The site on this DUF4440 domain-containing protein from Actinomycetes poses a mixed chemical problem: nonpolar and aromatic side chains lie among charges of both signs and exposed loop backbone. A binder must cover the former while giving the polar groups partners in place of water.

Target sequence: MSTTDRVAAGPAVDDPAVHAEVAAAFARYEAALVAGDQAVLNESFWASPDTVRFGIADHQQGIDELRAWRATQGPLDGRDTHDTRITTFGTDTAVVTTLFRYPGRPVVGRQSQTWVRMSVGWRIVSAHVSEIGSAST

Starting minibinder sequence: MFSKKEKKKIFKKAIKEFKKYFKEKGLKELKEEDFKKLKLVPISDTKAVVNLYVDDDLYQAYFNIKGDDWTVLVKEGRDG

Modelled complex:
Amino acid sequence: MSTTDRVAAGPAVDDPAVHAEVAAAFARYEAALVAGDQAVLNESFWASPDTVRFGIADHQQGIDELRAWRATQGPLDGRDTHDTRITTFGTDTAVVTTLFRYPGRPVVGRQSQTWVRMSVGWRIVSAHVSEIGSAST
Amino acid sequence: MFSKKEKKKIFKKAIKEFKKYFKEKGLKELKEEDFKKLKLVPISDTKAVVNLYVDDDLYQAYFNIKGDDWTVLVKEGRDG
Repeated sequence: MSTTDRVAAGPAVDDPAVHAEVAAAFARYEAALVAGDQAVLNESFWASPDTVRFGIADHQQGIDELRAWRATQGPLDGRDTHDTRITTFGTDTAVVTTLFRYPGRPVVGRQSQTWVRMSVGWRIVSAHVSEIGSAST
Repeated sequence: MFSKKEKKKIFKKAIKEFKKYFKEKGLKELKEEDFKKLKLVPISDTKAVVNLYVDDDLYQAYFNIKGDDWTVLVKEGRDG
């Protein structure tokens, strides 16, 4: 038993059924990124003025900015994710982190997402995307 | 969100910043024809994005405009 498990008020961590639900939602989101499926991408975000996304160059505050910004984006062809980690807390909260790259580009991309089970399903309530290790090409 | 006058100023600034970015990165020299399909997308009352495609690669100029304070950042348009 881990030290975390001794806390009576703490949530169950990585319940297999909850983990599987989040994994499916994340996979759907990532496939939509590659395909440029803006309907799925926009649906994946929490439809709230409190939703936030920090991007590589900017940020979006609230779903209206997010939808307008998403309309400026195209398919992320060749996007390759690796070292993806999903951790679920109780039945309604999860954190997903992943590394990503594109062929021929020497940067390491990092994506962190907080997912919450809303009445309509799992939604991203907060996201952060950054790049490191950019070398001259 | 942006007046016709403001949009013209945004386009003019975006072209200047794209040329600067390509020069600083050692990329090709941008010509007038490269800007024929420039597209401005308003994000909010204070934010806009200008898209530029060069040889099927997307580049973006991100504008944050608060009164007379204008900031612009150019990047490659690959963001999830």

All structures and effects on binding were computed, not measured. Each mutant was compared with the parent, meaning the best design so far, and all mutations were in the binder.

## Mutant 1

Glutamate 76 was changed to proline, arginine 78 to lysine and aspartate 79 to asparagine. On the target, the glutamate had paired with Arg105, the arginine had touched Asp77, Tyr102 and Arg105, and the aspartate had paired with Arg53. The predicted effect was negative. Lys78 gained a salt bridge to target Asp77, which apparently could not replace the two lost.

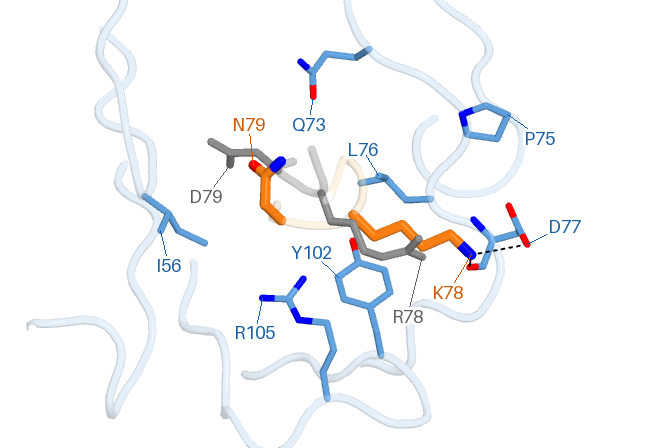
Arginine 78 to lysine and aspartate 79 to asparagine (old gray, new orange), with target residues including Asp77 and Arg105 in blue. In every panel, a dashed line is a polar contact in that particular model; some don't hold up in repeat predictions, and the text doesn't count them.

## Mutant 2

Proline 42, grazing target Ala68, became glutamate; lysine 47, bonded to target His59 and Glu65, became proline; and aspartate 79, paired with target Arg53, became glutamate. This was predicted to be severely damaging. The binder could not be placed reliably, perhaps because proline disrupted its second strand.

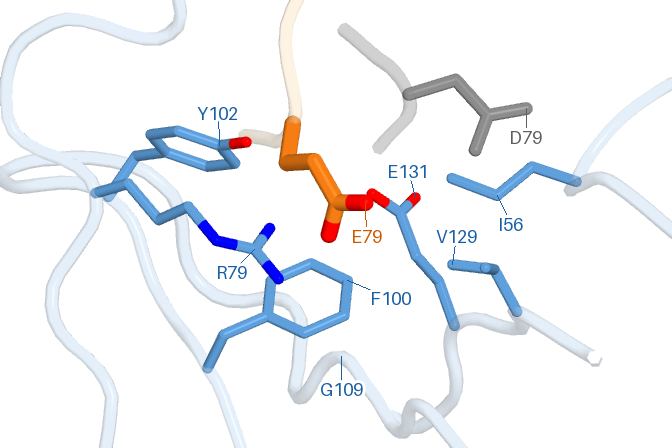
Aspartate 79 to glutamate, overlaid on the parent's pose near target Ile56 and Tyr102.

## Mutant 3

Aspartate 79 to asparagine altered a loop residue that touched target Arg53, Ile56 and Trp69. It was predicted to diminish binding sharply. The amide hydrogen-bonded to target Asp58 and kept Ile56, but lost the salt bridge and Trp69. With the shape nearly unchanged, the missing charge was the likely cause.

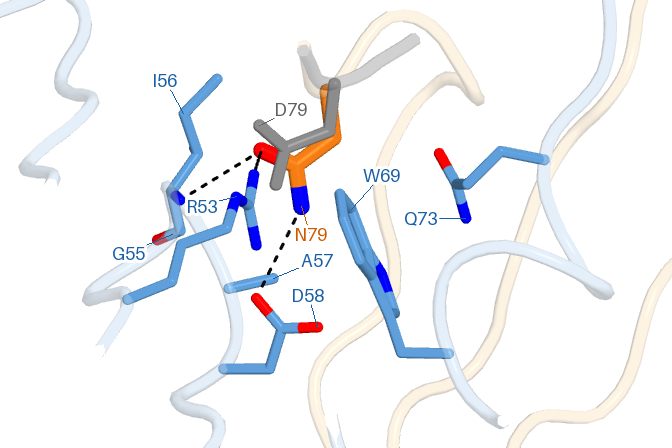
Aspartate 79 to asparagine, with target Arg53, Ile56 and Asp58.

## Mutant 4

Glutamate 76, the fourth-strand partner of target Arg105, was mutated to proline. The predicted effect was strongly negative. Proline only brushed the arginine, suggesting that the charge pair mattered, though proline also suits strands poorly.

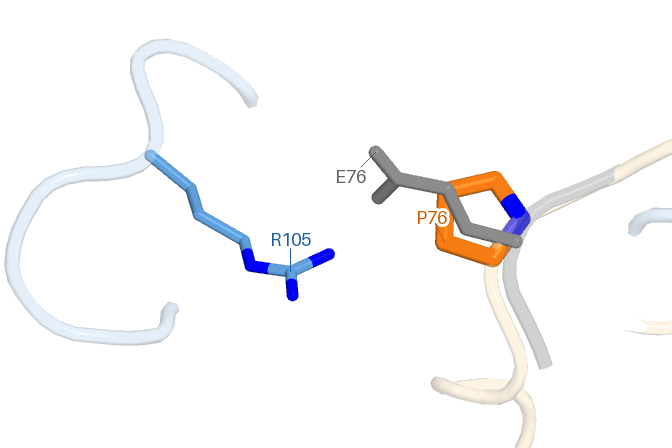
Glutamate 76 to proline, beside target Arg105.

## Mutant 5

Glutamate 17 to aspartate shortened a first-helix residue with no lasting target contact. The change was predicted to be highly damaging, and no dependable complex emerged. Contacts did not explain this; aspartate's weaker preference for helices might.

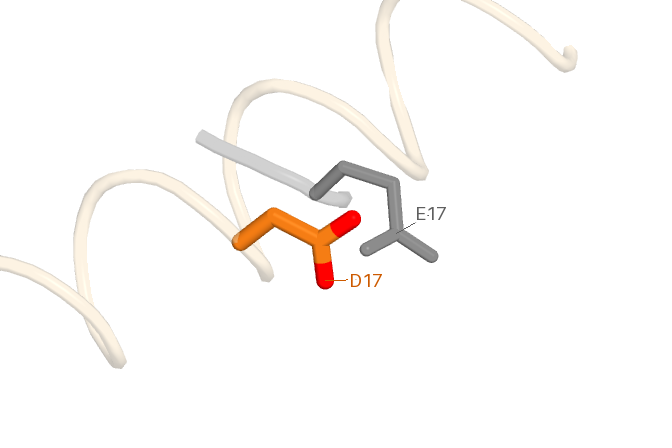
Glutamate 17 to aspartate, with no target residue nearby.

## Mutant 6

Glutamate 76 to glutamine neutralized the residue paired with target Arg105. Predicted binding diminished greatly. Glutamine hardly reached the arginine, and since it fits strands well, lost charge seemed the common explanation for this mutant and the proline.

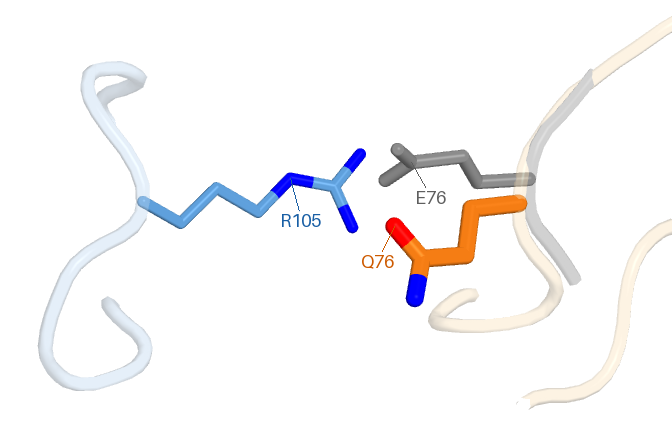
Glutamate 76 to glutamine, beside target Arg105.

## Mutant 7

Valine 41 to leucine and valine 49 to methionine enlarged residues resting on target Thr72, while leucine 73 to valine shortened one against target Ala57. The set was predicted to be very damaging. Those contacts persisted, but the binder shifted and its Tyr62 left target Trp69. The reshaped sheet may have seated less well.

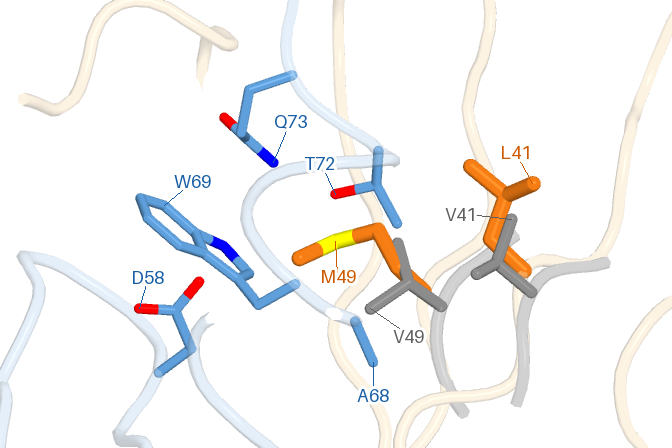
Valine 49 to methionine and valine 41 to leucine, around target Thr72.

## Mutant 8

Valine 41 became threonine, leucine 73 methionine and aspartate 79 leucine; their target partners had included Thr72, Ala57 and Arg53, respectively. Together they were predicted to diminish binding. The first two contacts survived, but Leu79 lay against target Tyr102 and Arg105, probably a poor exchange for a salt bridge.

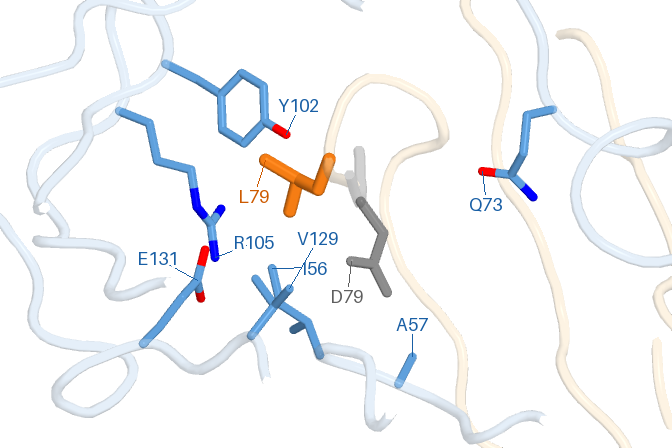
Aspartate 79 to leucine, near target Tyr102 and Arg105.

## Mutant 9

Valine 49 to lysine, lysine 75 to asparagine and glutamate 76 to leucine replaced residues touching target Thr72, Ile56 with Ala57, and Arg105, respectively. The predicted effect was heavily negative, leaving the binder's placement uncertain. Adding charge at a packing position and removing a salt bridge could both have contributed.

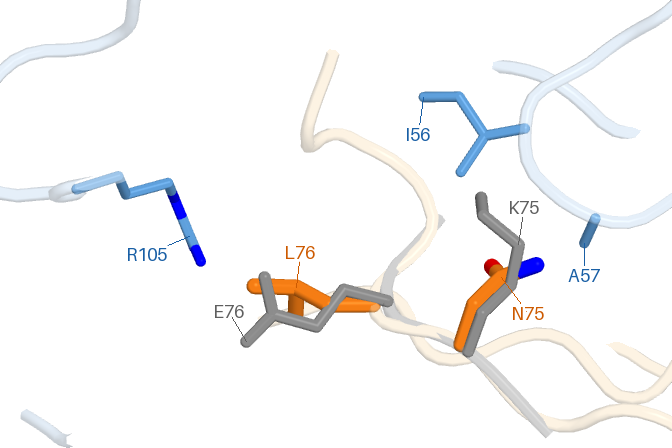
Lysine 75 to asparagine and glutamate 76 to leucine, overlaid on the parent's pose by target Ile56, Ala57 and Arg105.

## Mutant 10

Asparagine 51, bonded to target Thr72's backbone, became aspartate; aspartate 79, paired with target Arg53, became serine; and glycine 80, bonded to target Tyr29 and Arg70, became valine. This was predicted to diminish binding steeply. All those bonds disappeared, and Val80 settled against target Ile56 and Tyr102, suggesting that the tail had lost its polar anchors.

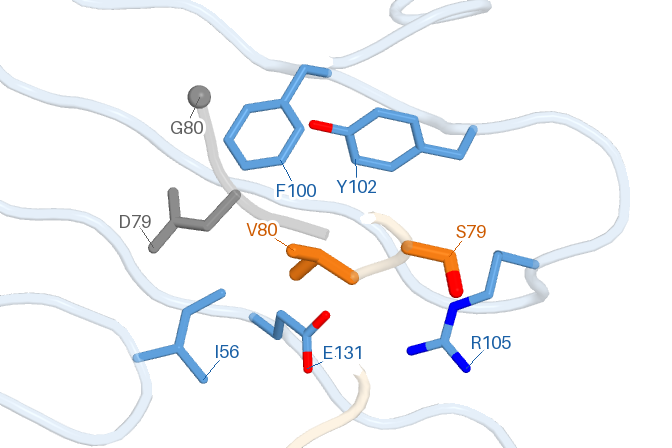
Glycine 80 to valine and aspartate 79 to serine near target Ile56 and Tyr102, with the parent overlaid on the new pose.

## Mutant 11

Glutamine 60 to asparagine shortened a third-strand residue hydrogen-bonded to target Thr72 and Gln73. It was predicted to be advantageous, and this mutant became the parent. Asn60 kept only the bond to Thr72's backbone, but binder Leu58 and Arg78 gained contacts with target Gln73, and binder Gly77 made a backbone bond with target Gly74. The shorter amide may have let these segments approach, outweighing the loss of binder Asn51's bond to target Thr72 and binder Tyr62's contact with target Trp69.

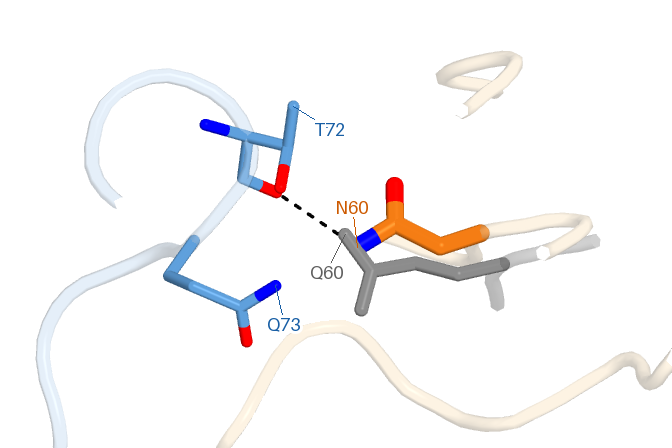
Glutamine 60 to asparagine, with target Thr72 and Gln73.

## Mutant 12

Lysine 25, off the interface, became glutamate; lysine 75, against target Ile56 and Ala57, became histidine; and arginine 78, touching target Gln73, Leu76, Asp77 and Tyr102, became lysine. The combination was predicted to be damaging. His75 added a hydrogen bond to target Glu131, but Lys78 retained only Tyr102, plausibly loosening the tail.

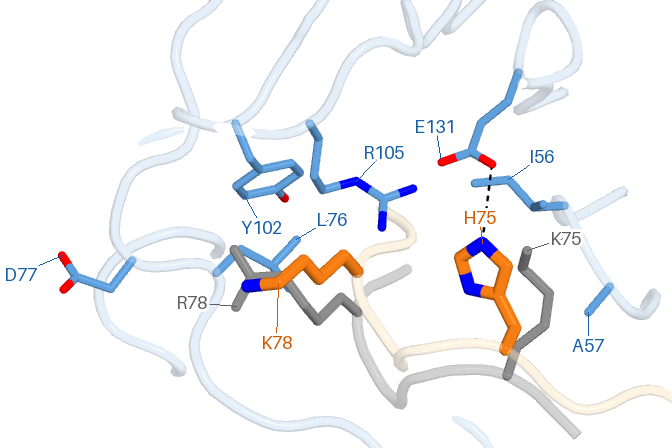
Arginine 78 to lysine and lysine 75 to histidine, with target Tyr102 and Glu131.

## Mutant 13

Arginine 78, which lay on target Leu76 and Tyr102 and paired with Asp77, was changed to histidine. A large negative effect was predicted. Histidine made only a hydrogen bond to target Pro75's backbone, probably lacking arginine's reach and charge.

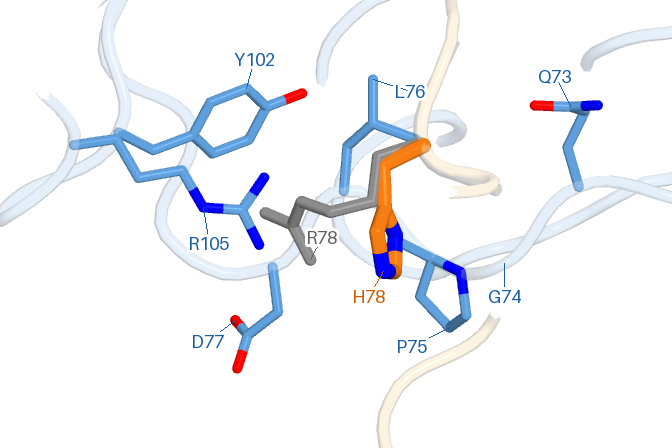
Arginine 78 to histidine, near target Pro75, Asp77 and Tyr102.

## Mutant 14

Glutamate 76, still paired with target Arg105, was mutated to proline in the Asn60 parent. Again this was predicted to be severely damaging. No reliable arrangement was found, consistent with a need for the salt bridge or a regular strand.

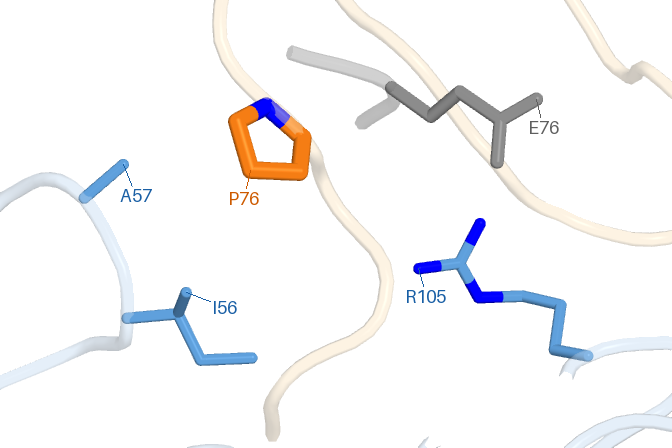
Glutamate 76 to proline, with target Ile56, Ala57 and Arg105.

## Mutant 15

Lysine 75 to histidine, on its own, replaced the side chain against target Ile56 and Ala57. It was predicted to diminish binding markedly. Histidine kept both and bonded to target Glu131, but binder Asn60 and Gly77 lost their bonds to target Thr72 and Gly74. Those losses may have outweighed the gains.

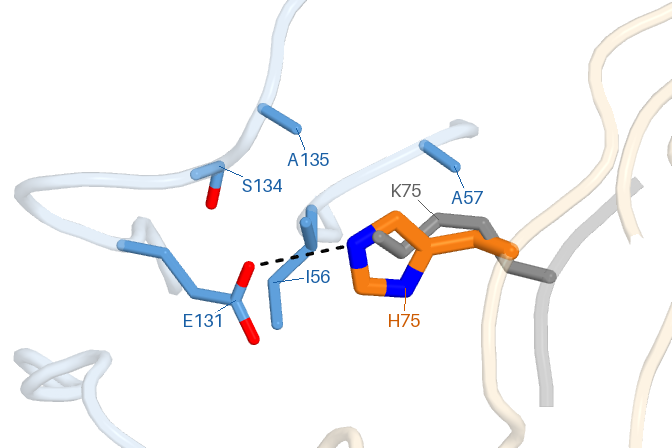
Lysine 75 to histidine, with target Ile56, Ala57 and Glu131.

## Mutant 16

Aspartate 79, which paired with target Arg53 and now also bonded through its backbone to target Arg70 and Gln73, became asparagine. The predicted effect was strongly negative. Asn79 made only glancing contacts, and binder Arg78 lost much of its hold, suggesting that the carboxylate organized the tail.

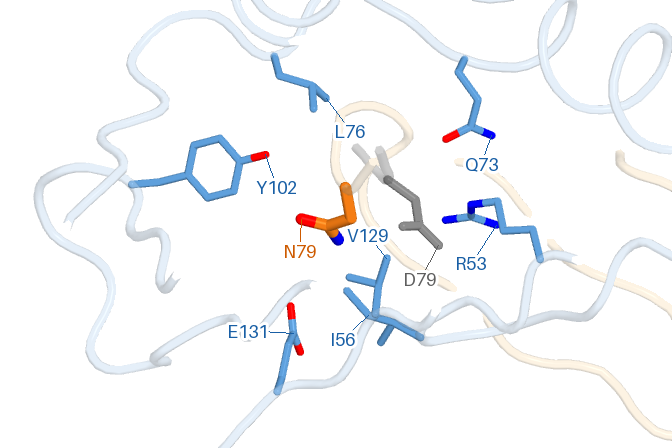
Aspartate 79 to asparagine, near target Arg53, Ile56 and Gln73.

## Mutant 17

Lysine 47 to threonine, arginine 78 to phenylalanine and aspartate 79 to glutamine replaced the salt-bridge partners of target Glu65, Asp77 and Arg53. Predicted binding diminished drastically. No trustworthy pose remained, plausibly because these charge pairs had helped orient the binder.

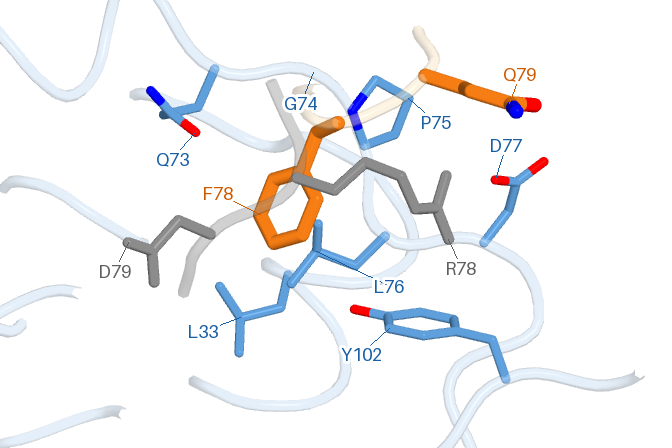
Arginine 78 to phenylalanine and aspartate 79 to glutamine, overlaid on the parent's pose near target Asp77 and Tyr102.

## Mutant 18

Lysine 75 became histidine, aspartate 79 glutamate and glycine 80 lysine. Their target contacts had included Ile56, Arg53, and Tyr29 with Arg70, respectively. The mutant was predicted to be highly damaging. His75 stayed on Ile56, but Glu79 lost Arg53 and Lys80 found no stable partner. The larger tail residues may not have fitted.

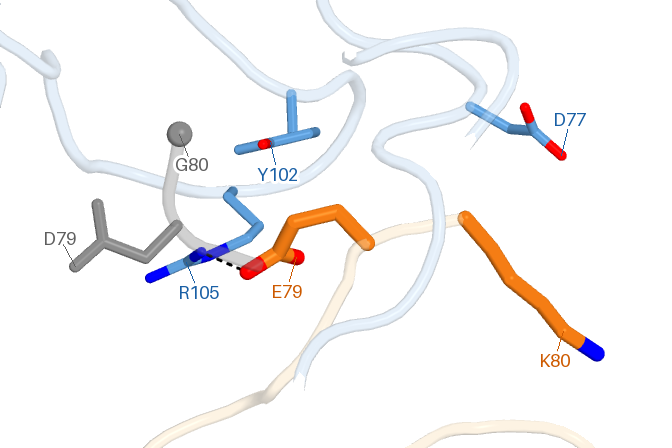
Aspartate 79 to glutamate and glycine 80 to lysine near target Tyr102, with the parent overlaid on the new pose.

## Mutant 19

Lysine 25 to glutamate and asparagine 64 to leucine changed residues without persistent target contacts, while lysine 75 to histidine changed one against target Ile56 and Ala57. The trio was predicted to boost binding and was kept. His75 held Ile56 and bonded to target Glu131, Leu64 grazed target His59, and binder Lys47 settled against target His59 and Glu65; Glu25 remained off the interface. Leucine may have improved packing around His59, but it was never tested alone.

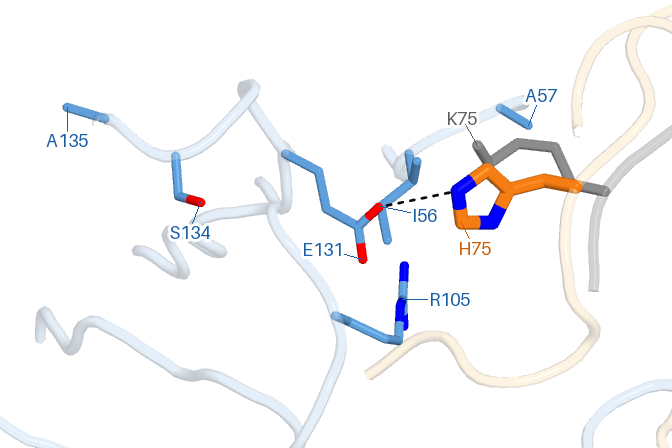
Lysine 75 to histidine, near target Ile56 and Glu131.

## What the predictions favored

Mutant 19 was the best design, predicted to bind far better than the start. It carried lysine 25 to glutamate, glutamine 60 to asparagine, asparagine 64 to leucine and lysine 75 to histidine.

Final sequence: MFSKKEKKKIFKKAIKEFKKYFKEEGLKELKEEDFKKLKLVPISDTKAVVNLYVDDDLYNAYFLIKGDDWTVLVHEGRDG

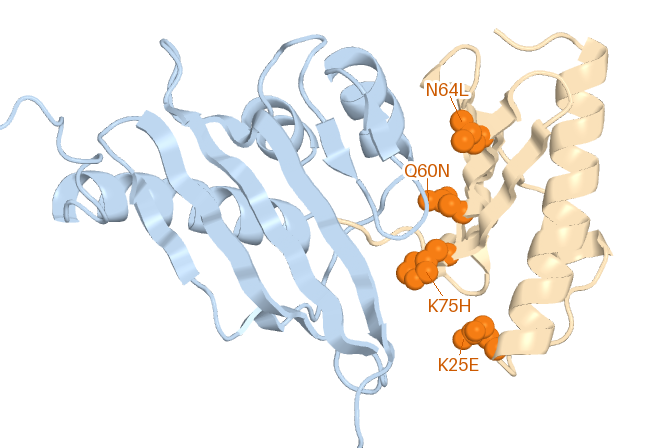
The final complex, with the target pale blue, the binder pale orange and the mutated side chains as orange spheres.

The predictions favored a charged, closely fitted binder tail: glutamate at 76 for target Arg105, arginine at 78 along target Leu76 and Tyr102, and aspartate at 79 for target Arg53. Glycine at 80, never varied alone, offered its backbone to target Tyr29 and Arg70.

On the binder's sheet, they favored a short amide at 60 for target Thr72's backbone. The best model also kept valines 41 and 49 on target Thr72, Ile43 against the same helix, Lys47 paired with target Glu65, and Tyr62 and Leu73 over target Ala57, though none was tested singly. Histidine at 75 was favored only alongside Glu25 and Leu64.

The predictions argued against neutralizing binder positions 76 or 79, shortening 78, or placing aspartate at helical position 17. Less directly, they discouraged new prolines in strands and extra bulk at 49, 79 or 80.